The target is a polyketide cyclase from unclassified Chloroflexota.

Target sequence: MAKVQLRKIVKAPIEKVVEYFGNSEQYLGTQSDPGVSRKIISRKENEMIVEEERDAGRRRLKTTQRIVLRLPHRVETEVIDGLAKGSKSTTSFEAVPEGTSVTYTTDVKFGGMAGKVLGRLGKPLLKKMMEEEMEAAAEKARKYLEGEQ

Starting minibinder: SDDDEENRRIARLITRLIRILRPRIRRDRDSDDFQDGLATAVFLYLYLKRRGVEFSDEFSDLFNDFLDEVYA

Here is the predicted structure of the unmutated complex.
């Protein structure tokens, strides 16, 4: 298991930041990527189930995620089916003088056979890979919240 | 470049993962160990795709054939 964490200062009031992360259609719309599709298949007051399909070679691989809203403090996500089932992440919010501090935390599954095959270099590689993906997602959110188009 | 050599090294790691996982599909597919290896291979593949790597036909066939077998 490797934990990856990223902190961003977003120049927006915490109320706006919380509203963005709590509004699933808006959030998912700003996070669109080529070759990835997402749809909300279930929604309750503080919980959503999202299906994500992503191209991998000639196949589209599906994952199902549970998103739990614990507003105004955080949003929690877990992969409940498909690739990387059991992976978890958290996005949390704190008001600061410059706006809002947003902390992204993800647990990367790494161990067993993958650990043996990749050896000493595998953990830093997976961490780097996850950091790059988290940075890209965080930048999309920041741009939207700060009015950059 | 250094990035090109790193990308080739990652592709070799994916190949090595597939070679180890493929014989285990029938017995171990549902195990945490197999699933962690599978996820790692796919995420490394997607990482290389995001970096703009063009895969050889041989590598693409290996990867696609592996996924076809896993999800058969």

All structures and binding outcomes below are predictions from modeled interfaces, not measurements.

## Variant 1

R16Y + D36E is predicted to be neutral relative to the starting design. On binder helix 1, Y16 still rests against target V117 but loses arginine's hydrogen bond to its backbone. On helix 2, E36 trades a salt bridge with target K109 for contact with K109 and F110 and a hydrogen bond to the G112 backbone. These exchanges may offset each other, and the starting design remains the current lead.

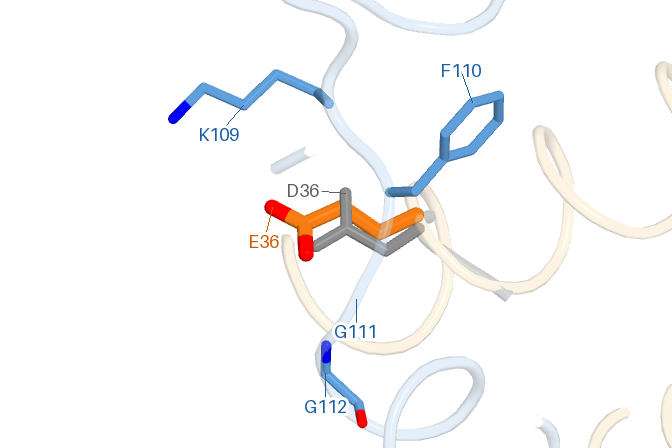
D36E beside target K109, F110, G111 and G112, with the old side chain gray, the new one orange and target residues blue. In every panel, a dashed line is a polar contact in that particular model; the description keeps to bonds found in a majority of the models.

## Variant 2

R50L + L67D lowers predicted affinity sharply. Leucine at binder position 50 gives up a salt bridge with target E133 and finds no lasting partner. On helix 3, L67 only grazed target A56, R59 and L61, whereas D67 pairs with R58. The binder also shifts, losing hydrophobic contacts with target L118 and L83, which may outweigh the new ion pair. Neither substitution is kept.

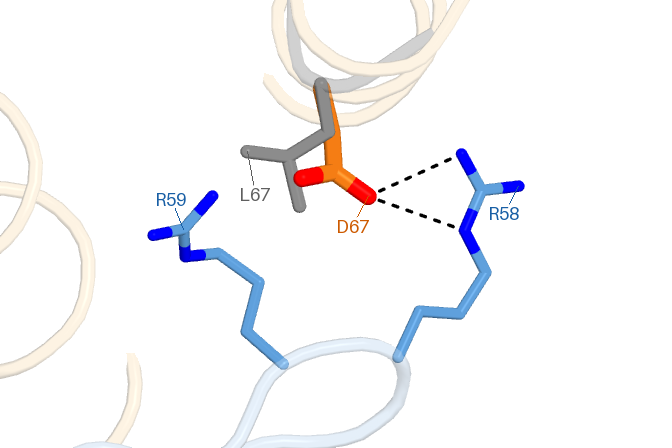
L67D near target R58 and R59, with the old binder superposed on the new pose.

## Variant 3

I20T + A39F is predicted to be tolerated, without improving on the current lead. Binder T20 keeps the contact with target M113 and adds V117. F39 retains alanine's contacts with target L83 and A84 and extends to V108. This site appears to have room for a ring, but the pair is not carried forward.

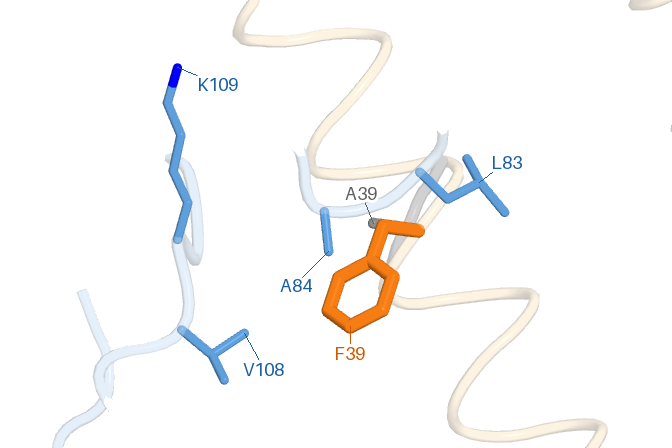
A39F with target L83, A84, V108 and K109.

## Variant 4

Predicted affinity changes little with L44Y + D68H. Binder Y44 keeps leucine's contacts with target L125 and M129, reaches L118 and L126, and hydrogen bonds to the G122 backbone. H68 replaces salt bridges to target R58 and R59 with a hydrogen bond to R59. Broader packing may compensate for weaker charge pairing. The current lead stands.

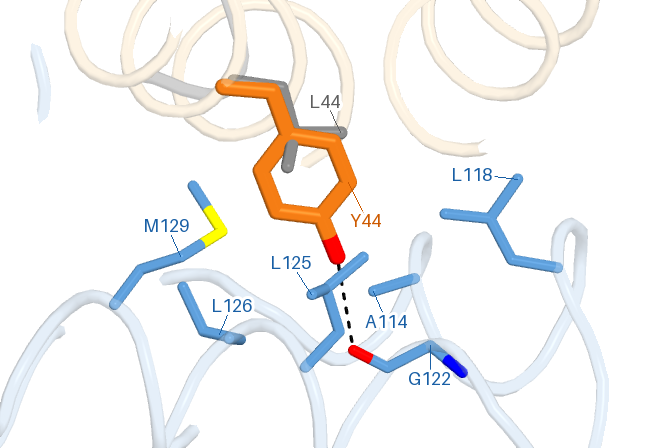
L44Y among target A114, L118, G122, L125, L126 and M129.

## Variant 5

D3R + L17F + D36N is predicted to be beneficial. Binder L17 touched only target V117, whereas F17 spreads across M113, A114, V117 and L118, a nonpolar helical surface suited to a flat ring. N36 stays against target K109 without the former salt bridge, and position 3 has no persistent target contact before or after. The added hydrophobic coverage is a plausible cause, though it is not tested alone. This variant becomes the current lead.

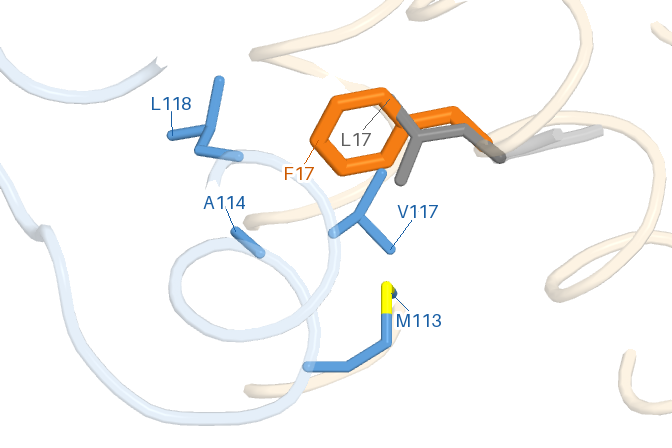
L17F against target M113, A114, V117 and L118.

## Variant 6

Predicted affinity is higher with I20E + T40I. Binder E20 preserves the contact with target M113, adds V117 and forms a salt bridge with K116. Glutamate can lay its methylenes on a hydrophobic edge while presenting its charge to a nearby lysine. On helix 2, position 40 moves from target L118 to L126 as polar threonine becomes nonpolar isoleucine. Either change could contribute, and both enter the current lead.

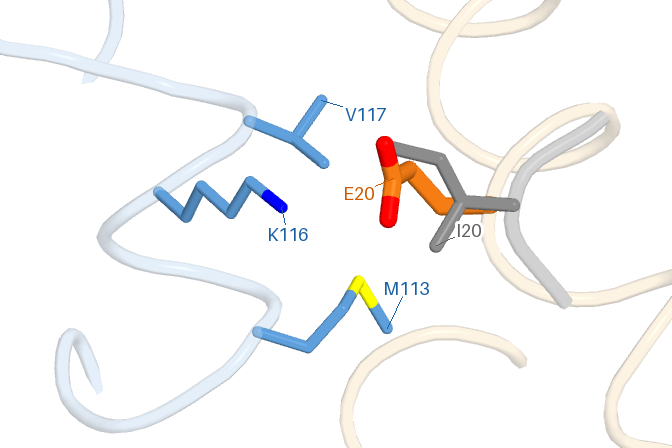
I20E beside target M113, K116 and V117.

## Variant 7

N36Q + F43V + N64V is expected to hurt binding. Binder Q36 retains asparagine's hydrogen bond to the target K109 backbone and adds contact with A114. F43 spanned target L126, M129, M130 and E133, but the smaller valine reaches only M129. V64 cannot reproduce asparagine's hydrogen bond to the target R58 backbone and scarcely meets that residue. The losses at 43 and 64 are the likelier causes, and the variant is discarded.

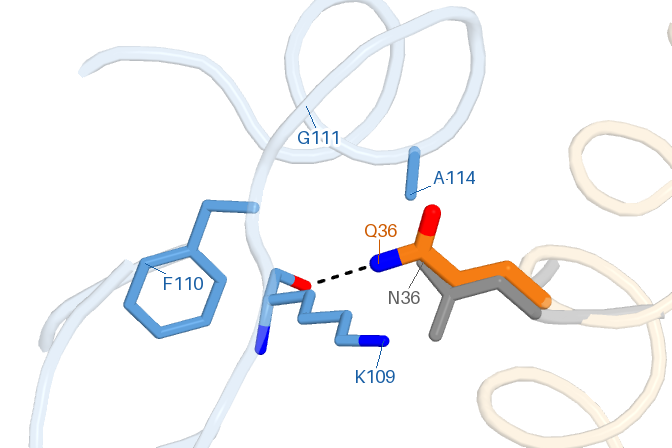
N36Q near target K109, F110, G111 and A114.

## Variant 8

F17M + V42I + R50K is predicted to be neutral. Binder M17 holds target A114 and V117 but releases M113 and L118, while I42 adds target L61 to valine's contact with L83. K50 keeps the salt bridge with target E133, losing both the one with target D33 and an unfavorable proximity to R54. Methionine may be an adequate substitute for the ring, or the other changes may mask a cost. The current lead is unchanged.

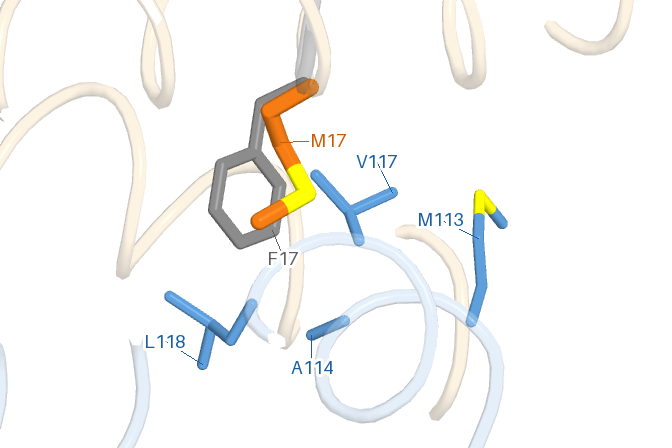
F17M with target M113, A114, V117 and L118.

## Variant 9

D33I + L38I is predicted to be highly damaging. Binder D33, on helix 2, lay against target M113 and hydrogen bonded to its backbone. Isoleucine has no polar side-chain group for that bond and makes only marginal contact. I38 likewise withdraws from target L83, perhaps because its branch point lies closer to the main chain than leucine's. Attachment to separate target sites appears to weaken at once, and the pair is dropped.

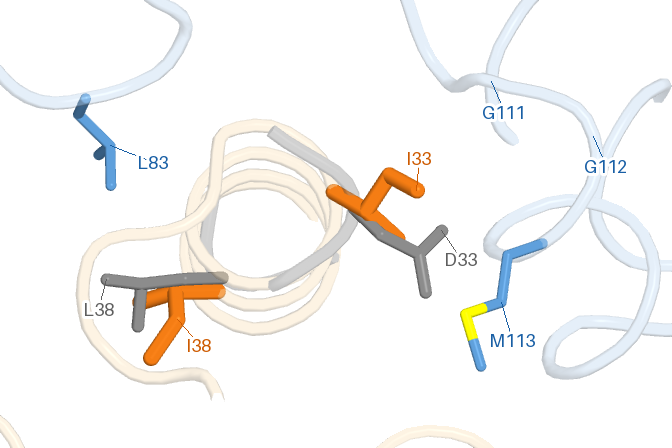
D33I and L38I with target L83, G111, G112 and M113.

## Variant 10

Predicted affinity is much lower with I10M + F17W + D68E. Binder M10 keeps target L125 but loses M129. W17, despite its larger ring, loses target M113 while retaining A114, V117 and L118. E68 pairs with target R59 but no longer with R58. Similar losses at 17 and 68 were tolerated in variants 8 and 4, so the contacts do not fully explain the size of the drop. None of the substitutions is retained.

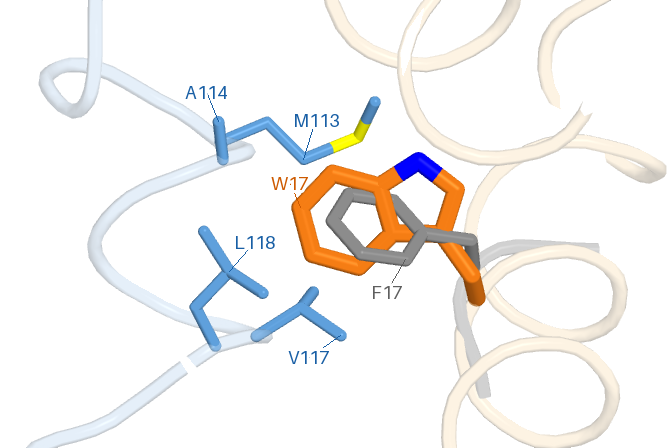
F17W against target M113, A114, V117 and L118.

## Variant 11

L13F + E20W + L67I is predicted to be deleterious. Binder F13 keeps target L118 but exchanges V117 for G122 and L125. W20 covers target M113, A114 and V117 and forfeits the K116 salt bridge, while position 67 moves from target A56 to R59. Binder F17 and L21 both lose target M113, suggesting that the added bulk disturbs how helix 1 sits. The current lead is kept.

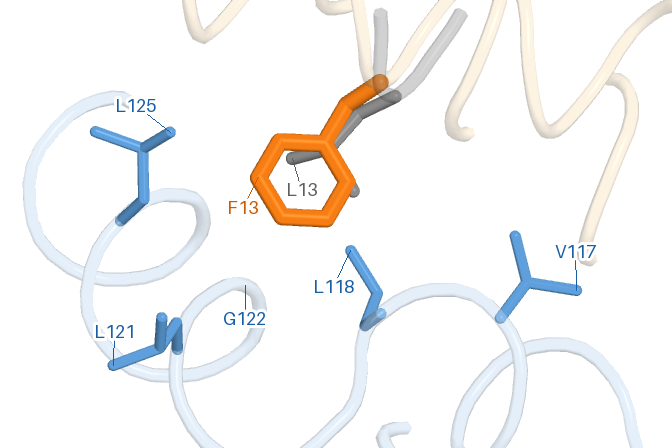
L13F near target V117, L118, L121, G122 and L125.

## Variant 12

F17I + E20M + D33I is expected to hurt binding severely. Binder I17 and M20 each retain only target V117, giving up the ring's broad coverage and the K116 salt bridge. I33 touches target M113 but cannot hydrogen bond to its backbone, and binder N36 loses its hold on target K109. Both variants containing D33I fare much worse, which suggests that the aspartate matters, although neither isolates it. The variant is set aside.

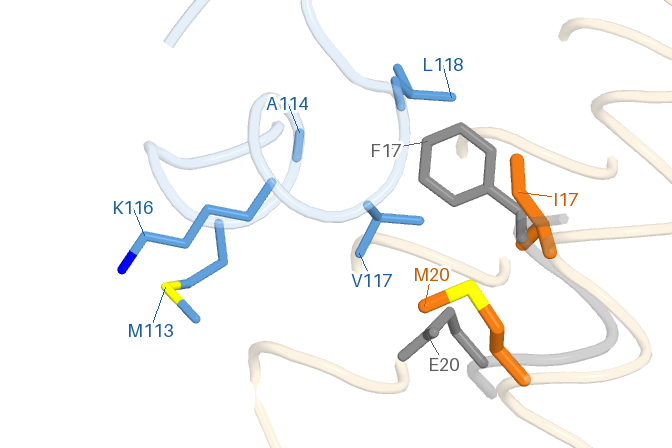
F17I and E20M with target M113, A114, K116, V117 and L118.

## Variant 13

G37A + Y71F leaves predicted affinity about the same. Binder A37 contacts target M113 and A114, where glycine only brushed M113, but binder F17, E20 and L21 lose M113. On helix 3, F71 lies against target R59 and L61 just as tyrosine did, so the hydroxyl appears dispensable. The current lead stays.

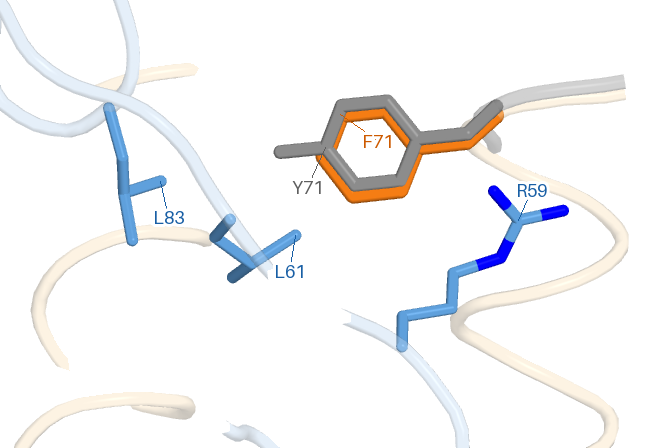
Y71F beside target R59, L61 and L83.

## Variant 14

Y47D + Y71M is predicted to be tolerated. Binder D47 keeps target M129 but loses tyrosine's contacts with E132 and E133, including a hydrogen bond to E132. Binder R50 also loses its salt bridge to target E133, and M71 retains target R59 without L61. The contacts do not explain why these losses cost so little. The pair is not adopted.

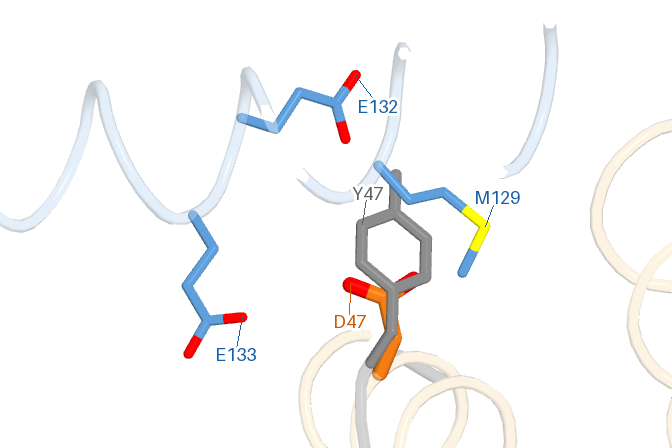
Y47D near target M129, E132 and E133.

## Variant 15

With F17V + V42L + L46Y, predicted affinity is lower. Binder V17 reaches only target V117. L42 adds target L61 alongside L83, and Y46 leaves target A56 to lie against R54 and hydrogen bond to the D55 backbone. As with isoleucine in variant 12, a β-branched residue at 17 covers little of the target helix, which may outweigh the new contacts. The current lead is retained.

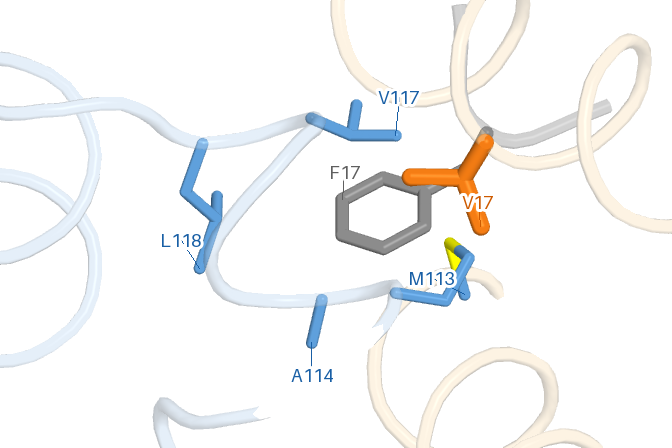
F17V with target M113, A114, V117 and L118.

## Variant 16

A39V + Y47L + D65N is predicted to be neutral. Binder V39 contacts target L83 and A84 as alanine did, and N65 replaces a salt bridge to target R58 with a hydrogen bond. L47 keeps only target M129, again suggesting that tyrosine's contacts with E132 and E133 are expendable. These substitutions are not carried forward.

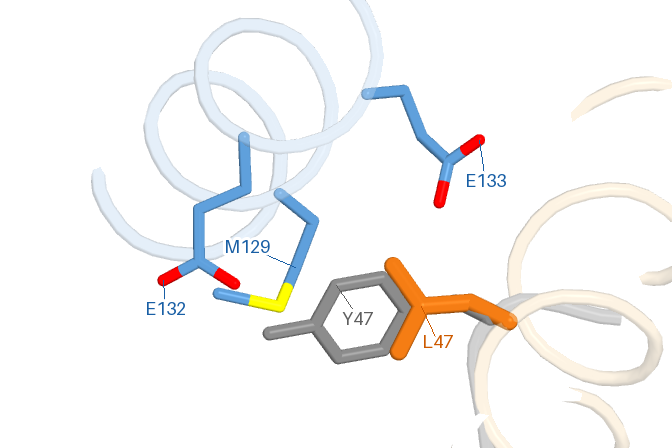
Y47L beside target M129, E132 and E133.

## Final design

The best design is variant 6, which carries D3R + L17F + I20E + D36N + T40I. Its modeled interface is confident, and its predicted affinity is much higher than that of the starting design.

Final sequence: SDRDEENRRIARLITRFIRELRPRIRRDRDSDDFQNGLAIAVFLYLYLKRRGVEFSDEFSDLFNDFLDEVYA

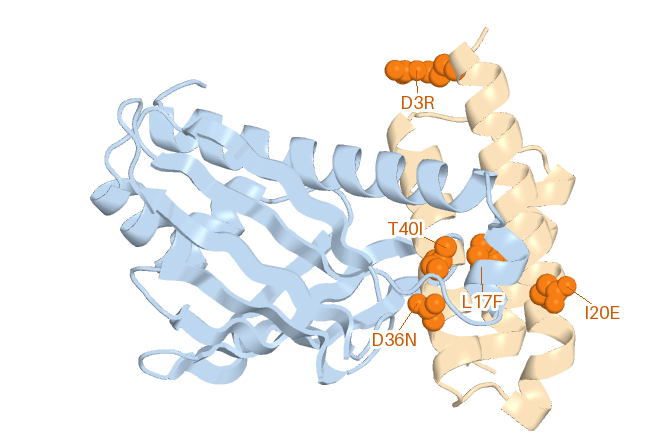
The final complex, with the target pale blue, the binder pale orange and side chains that differ from the start shown as orange spheres.

## What the predictions favor

The predictions favor broad hydrophobic coverage of the target's helices, with polar contacts at the margins. Because every variant combines substitutions, preferences at single positions are inferences.

On binder helix 1, phenylalanine is favored at 17 to cover target M113, A114, V117 and L118, with methionine a possible alternative. I10 and L13 extend this nonpolar face, and glutamate at 20 suits target K116. On helix 2, the favored residues are D33 and N36 for hydrogen bonds to the target backbone at M113 and K109, L38 against target L83, and I40 and F43 against the target helix bearing L126. Arginine or lysine fits at 50, near target E133. On helix 3, N64 and D68 supply polar partners for target R58 and R59, although histidine at 68 is tolerated in one combination.

Binder positions 39, 47 and 71 appear permissive. Changes to avoid, each seen only in combinations with lower predicted affinity, include isoleucine at 33 or 38, tryptophan or β-branched residues at 17, large nonpolar residues in place of E20, valine at 43 or 64, and R50L with L67D.